The target was the acetolactate synthase small subunit.

Target sequence: MSIRRTISVIVLNEHGVLARISGLFAGRGYNIDTLTVAPIPESNFSRLSIVTSGDERVLEQIVKQLHKLIPTYKVIESGEFVEKEMALVKIPLGENFAGLEAILKSYNGIVTNTNENYIVVMVADDASRIESFLKSIKKFNPVDVVRGGSVIMDI

Starting binder sequence: SNALSKVLPVTVRREGGKLFLRISVVDIITGEEEVLADKEYEESQQDEMYAKIFEYAGAFMEWVRNN

Co-folded model of the target and the binder:
Amino acid sequence: MSIRRTISVIVLNEHGVLARISGLFAGRGYNIDTLTVAPIPESNFSRLSIVTSGDERVLEQIVKQLHKLIPTYKVIESGEFVEKEMALVKIPLGENFAGLEAILKSYNGIVTNTNENYIVVMVADDASRIESFLKSIKKFNPVDVVRGGSVIMDI
Amino acid sequence: SNALSKVLPVTVRREGGKLFLRISVVDIITGEEEVLADKEYEESQQDEMYAKIFEYAGAFMEWVRNN
Repeated sequence: MSIRRTISVIVLNEHGVLARISGLFAGRGYNIDTLTVAPIPESNFSRLSIVTSGDERVLEQIVKQLHKLIPTYKVIESGEFVEKEMALVKIPLGENFAGLEAILKSYNGIVTNTNENYIVVMVADDASRIESFLKSIKKFNPVDVVRGGSVIMDI
Repeated sequence: SNALSKVLPVTVRREGGKLFLRISVVDIITGEEEVLADKEYEESQQDEMYAKIFEYAGAFMEWVRNN
């Protein structure tokens, strides 16, 4: 049975540590959907957030193997976590933006940049709400969409 | 640039039997993005792509350590 898991790993900022973590995923039939590296302020550590999918037993083995790695300090596989994504959308300027402001307001989205040809809007939210947002703005004929990887924090 | 405000998001999109890798550095204060990789792979190259992901992640962590 394929399941989706979020794994948060706190590791030292050392050159070789990720090569060892990479080896745990290689050849094991997992999908890495997103991966985000963020420094932890006032420390020599980073948080590595991985959204993966695959067989439940195989994912459990990866978590066990992560716990065995020197310099892994903490591995979190929690049922409670916050996951947010950011999306940037480029929309051509035109005369008919009816409804765009209301959609942006509904998703706490903003216009970040404009020039004579385009506007760029940004939304930061749960993955499902990003998908709903992207569907809702299709009528404005976006010419480009960029989604960042998830940032994930346990609660 | 301040390393503490930077994150390294990686996404993999799977479409039509292909893998589309995007790696960037995003400043979480300004929202500015620098794209480091925007590459297409065949599904058979997935382990090669994962090796690249962790290579970029390791370089980023080293950069953070030194800045």

All structures and binding outcomes described here were computed, not measured.

The first candidate carried phenylalanine in place of Leu8, a residue of the binder's first strand that touched target Val37 and hydrogen-bonded to its backbone. The predicted binding outlook was neutral. Phe8 kept these interactions and reached target Leu35, perhaps offset by binder Val7 leaving target Ala38.

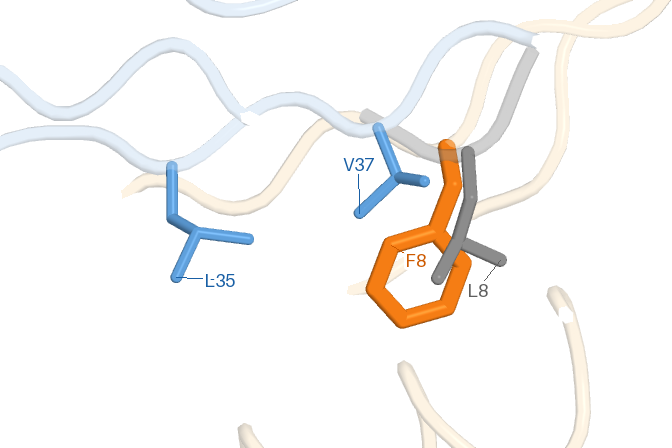
Phenylalanine (orange) in place of Leu8 (gray), with target Leu35 and Val37 (blue). Only one of the repeated predictions is pictured each time, with dashes for its possible hydrogen bonds; the text counts only contacts that most of the models share.

In the binder's helix, tyrosine was tried in place of Ala51, which grazed target Ser22. No appreciable change in binding was predicted. Tyr51 lay against target Ser22 and Ala26, so covering this patch apparently added little.

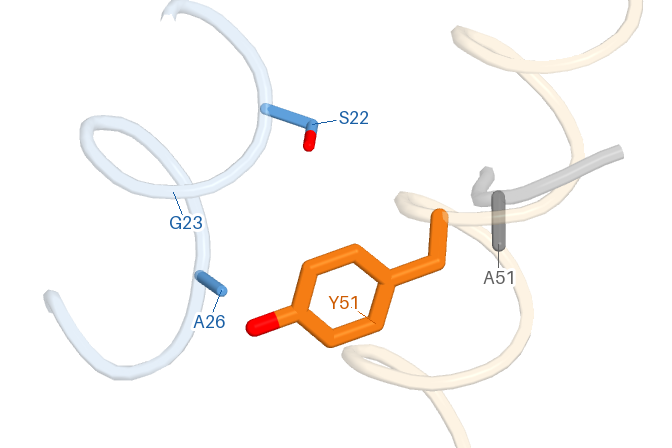
Tyrosine in place of Ala51, with target Ser22, Gly23 and Ala26.

Helix residue Tyr50 hydrogen-bonded to the target backbone at Tyr30 and Ile32 and rested against Ile32. With methionine in its place, predicted affinity stayed about level. Met50 met target Phe25, Tyr30 and Ile32, and this nonpolar contact may have balanced the lost bonds.

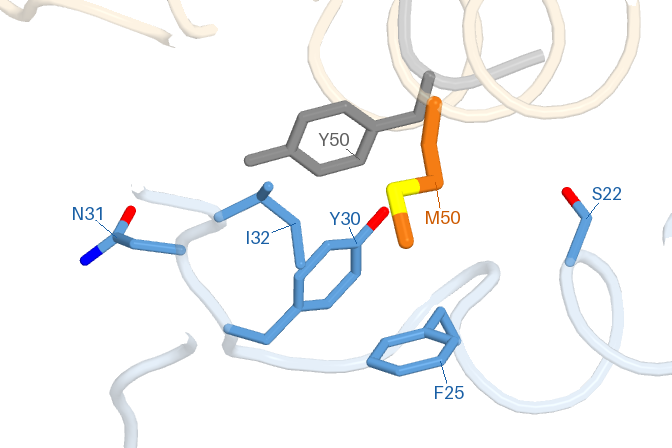
Methionine in place of Tyr50, with target Phe25, Tyr30 and Ile32.

Upon putting tryptophan in place of the same Tyr50, the complex was predicted to form less readily. Trp50 touched the same residues as methionine, also without the backbone bonds. Its bulk probably disturbed its neighbours, since binder Arg14 lost its salt bridge to target Asp33 and binder Ile53 left target Leu35.

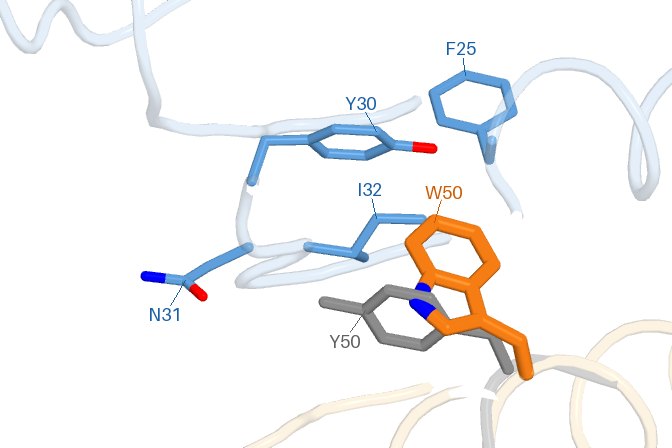
Tryptophan in place of Tyr50, with target Phe25, Tyr30 and Ile32.

The next candidate had phenylalanine in place of Ile53, that helical contact with target Leu35. Its computed outlook was negative. The ring met target Ile32 instead, and binder Arg14 and Tyr50 lost some hydrogen bonding to the target backbone, suggesting crowding.

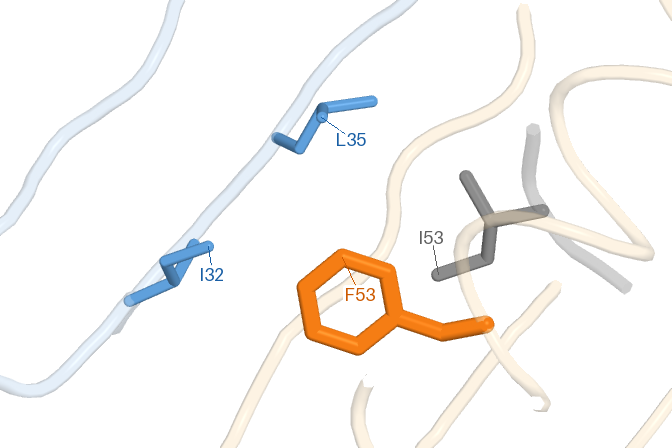
Phenylalanine in place of Ile53, with target Ile32 and Leu35.

Tryptophan in place of Thr11, a strand residue skimming target Asp33, Thr34 and Arg147 to Gly149, was combined with leucine, tyrosine and glutamate in place of Glu62, Val64 and Arg65. These helix residues had respectively brushed target His15 and contacted Pro39 and Asn13. A worse binder was predicted. Trp11 settled on target Thr34, the helix positions kept their partners, and Glu65 hydrogen-bonded to target Asn13. Binder Leu4 left target Pro39, but the contacts did not clearly explain the decline.

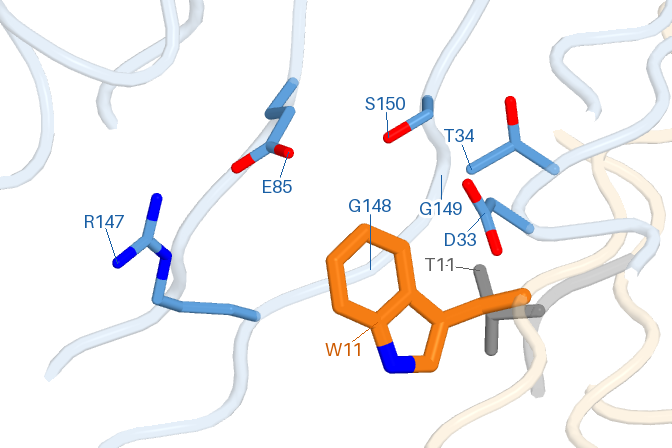
Tryptophan in place of Thr11, with target Asp33, Thr34 and Arg147 to Ser150.

Another candidate combined aspartate in place of Leu4, a loop residue against target Pro39; phenylalanine in place of Leu8 again; proline in place of Glu42, a third-strand residue without steady contact; and arginine in place of Gln46, which bonded from the helix to target Tyr30's backbone. With these replacements, predicted affinity rose, and this became the parent sequence. Asp4 met target Pro41, Phe8 reached Leu35, and Pro42 stayed unengaged. Arg46 added hydrogen bonds to target Asn31 and the Arg28 backbone, a plausible contribution that was not isolated.

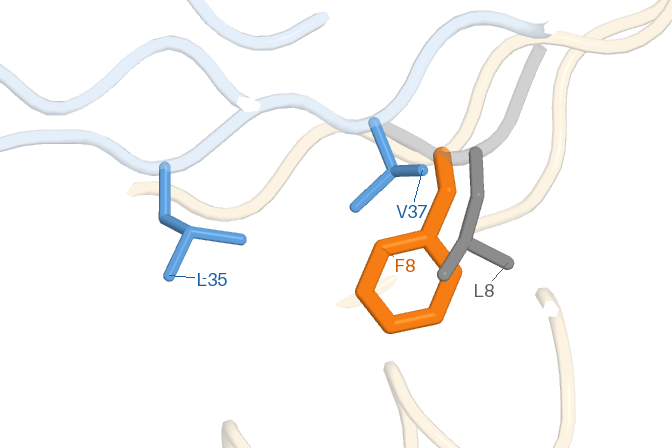
Phenylalanine in place of Leu8, with target Leu35 and Val37.

This parent received glutamate in place of Arg22 and tryptophan in place of Ser24 on the second strand, with leucines in place of helical Asp47 and Glu62. Ser24 had no steady contact, and the others grazed target Arg147, Gly27 and His15, respectively. The complex was predicted to form about as readily. Trp24 covered target Leu88 and Val146, and Leu47 met Ala26 and Gly27, gains possibly cancelled as binder Arg46 lost its added bonds.

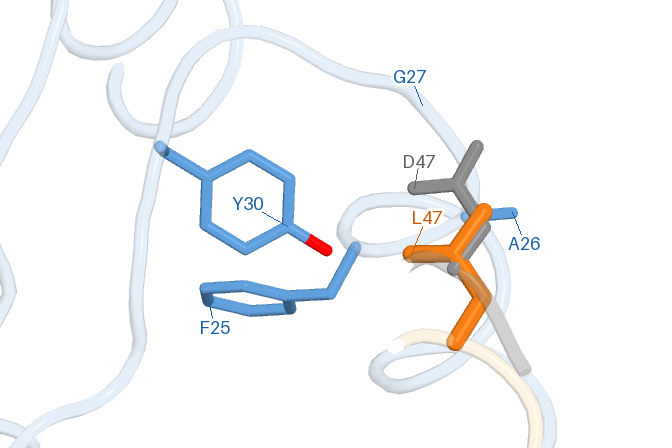
Leucine in place of Asp47, with target Phe25, Ala26, Gly27 and Tyr30.

Isoleucine was then put in place of Phe60, a helix residue spanning target Val37 and Pro39. The predicted outlook was strongly negative. Ile60 reached only Val37, while binder Phe8 and Met61 lost target Leu35 and Val37, respectively. The aromatic ring probably held this hydrophobic cluster together.

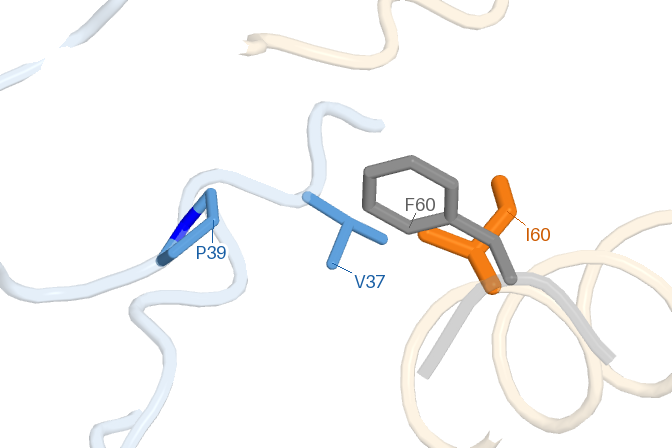
Isoleucine in place of Phe60, with target Val37 and Pro39.

Leucine in place of Val12, which paired with target Asp33's backbone, came with proline in place of Val26, a second-strand contact with target Met86. The candidate also had valine in place of Ile29, an unengaged loop residue, and phenylalanine in place of Glu62, near target His15. A far worse binder was predicted. Leu12 gained target Ile32 and Pro26 loosened from Met86, modest shifts that left the loss unexplained. Proline, lacking an amide hydrogen, may have disrupted the binder's sheet.

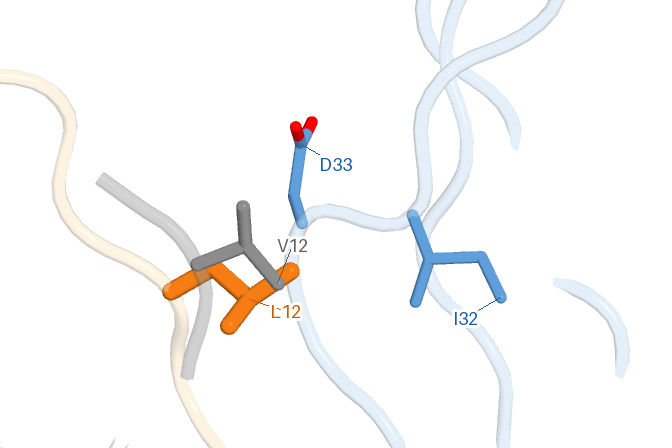
Leucine in place of Val12, with target Ile32 and Asp33.

Leucine in place of Phe8 and glutamine in place of Arg46 reverted side chains that contacted target Leu35 and Asn31, respectively. They were joined by isoleucine in place of Val12, beside target Asp33, and histidine in place of Arg22, near target Arg147. With this set, expected affinity stayed roughly where it was. Ile12 gained target Ile32, perhaps compensating for the contacts surrendered by the reversions.

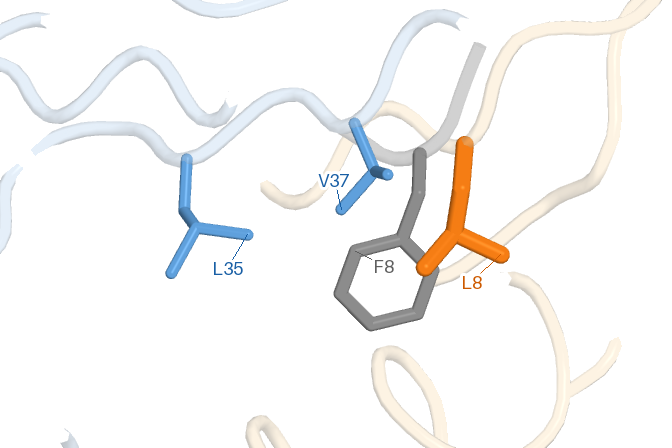
Leucine in place of Phe8, with target Leu35 and Val37.

The first strand next received isoleucine in place of Pro9, which touched target Gly149, and proline in place of Arg14, which bonded to target Asn31 and Asp33. The helix simultaneously received lysine in place of the hydrogen-bonding Arg46 and valine in place of Ala57, which grazed target Leu18 and Val37. Upon these replacements, the modelled complex formed about as readily. Pro14 made no steady contact and Lys46 lost target Arg28. However, Ile9 met target Thr36 and Gly148, and Val57 nestled among target Leu18, Leu35 and Val37, suggesting a trade of polar for nonpolar contact.

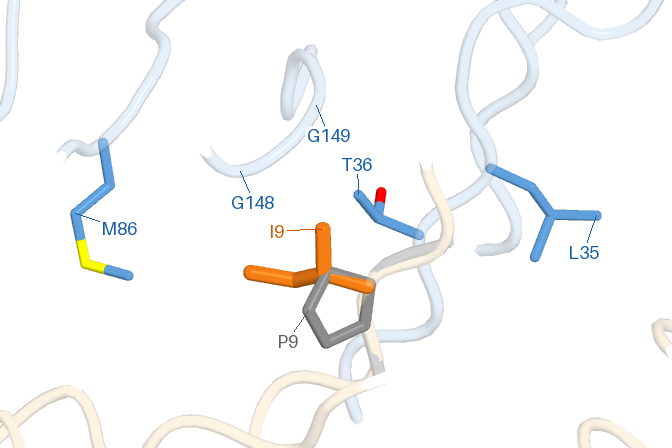
Isoleucine in place of Pro9, with target Thr36, Gly148 and Gly149.

Valine was tried in place of Met61, a helix residue contacting target Val11, Asn13, Leu18 and Val37. The computed outlook was positive, and Val61 entered the parent sequence. It retained only Asn13 and Leu18, but binder Phe54 gained target Leu18, and binder Arg22 and Glu33 reached target Val146 and Leu88. The shorter side chain may have allowed closer seating.

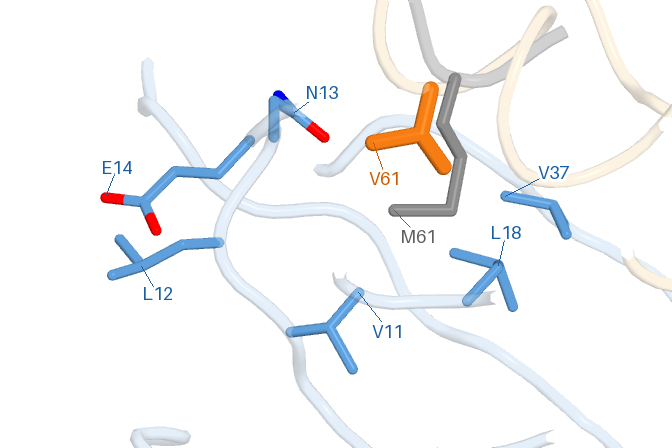
Valine in place of Met61, with target Val11, Asn13, Leu18 and Val37.

Methionine was tried in place of Phe54, which projected from the helix among target Leu18, Ser22, Phe25, Ile32 and Leu35. The prediction was a worse binder. Met54 kept only Ser22 and Leu35, suggesting that a flexible chain could not fill this largely hydrophobic site as the ring had.

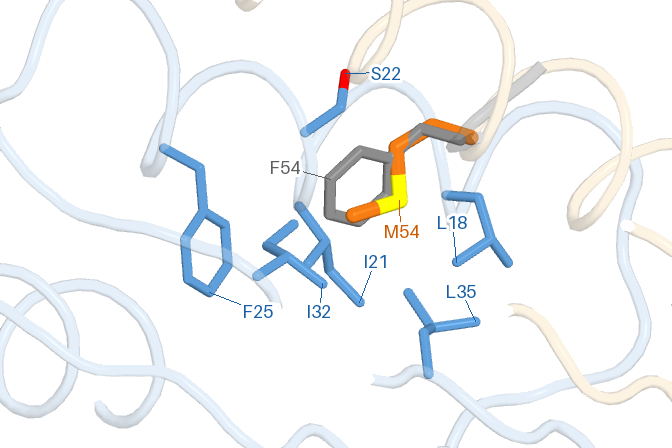
Methionine in place of Phe54, with target Leu18, Ser22, Phe25, Ile32 and Leu35.

Binder Tyr50 now lay along target Tyr30, Asn31 and Ile32, bonding to the Ile32 backbone. With asparagine in its place, predicted affinity rose, and the parent sequence adopted it. Asn50 bonded to target Tyr30's backbone and still touched Ile32, while binder Arg46 settled against target Gly29 and Tyr30. Given the earlier methionine and tryptophan results, compactness combined with hydrogen bonding seemed to suit this position.

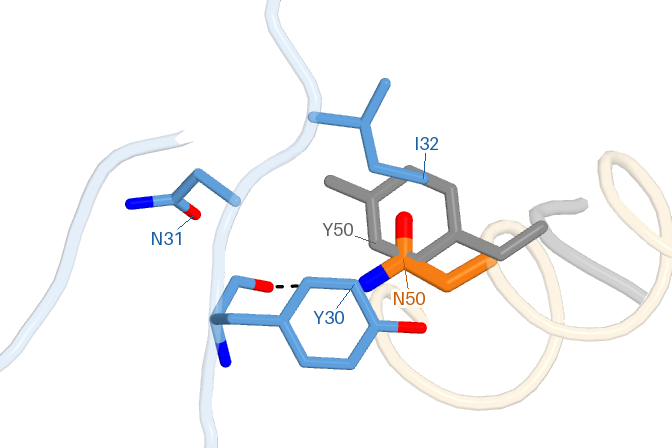
Asparagine in place of Tyr50, with target Tyr30, Asn31 and Ile32.

Strand residue Arg14 still hydrogen-bonded to target Asn31 and formed a salt bridge with Asp33. Upon putting tyrosine in its place, the complex was predicted to form less readily. Tyr14 found no steady partner, and binder Arg46 withdrew from target Gly29 and Tyr30. Losing the charge pair probably mattered, a cost that accompanying replacements may have masked in the Pro14 candidate.

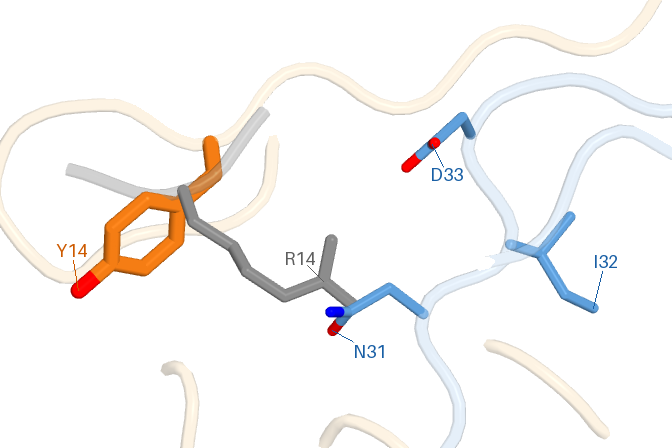
Tyrosine in place of Arg14, with target Asn31, Ile32 and Asp33.

The best design carried Asp4, Phe8, Pro42, Arg46, Asn50 and Val61. It was predicted to bind far better than the starting sequence, with a confidently modelled interface.

Best binder sequence: SNADSKVFPVTVRREGGKLFLRISVVDIITGEEEVLADKEYPESQRDEMNAKIFEYAGAFVEWVRNN

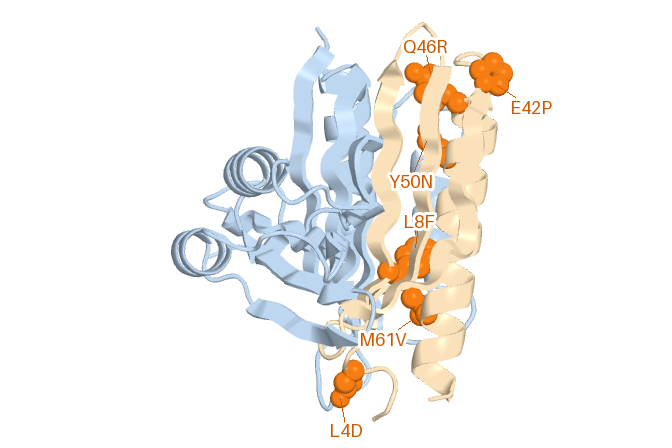
The final complex, with the target pale blue, the binder pale orange and side chains differing from the start as orange spheres.

Overall, the predictions favored a binder strand whose backbone paired at positions 8, 10 and 12 with target Val37, Leu35 and Asp33. Beside it, they favored a helix presenting aromatic Phe54 to the patch around target Leu18, Phe25 and Leu35, and Phe60 to target Val37 and Pro39, with a compact hydrophobic residue at 61. The target's Tyr30 to Asp33 stretch was best matched by polar binder residues: arginine at 14, small asparagine at 50 and, less certainly, arginine at 46. The predictions argued against removing either aromatic ring, enlarging residues 50 or 53, losing the Arg14 salt bridge without compensation and, tentatively, placing proline in the second strand. Added contact alone often brought no predicted gain.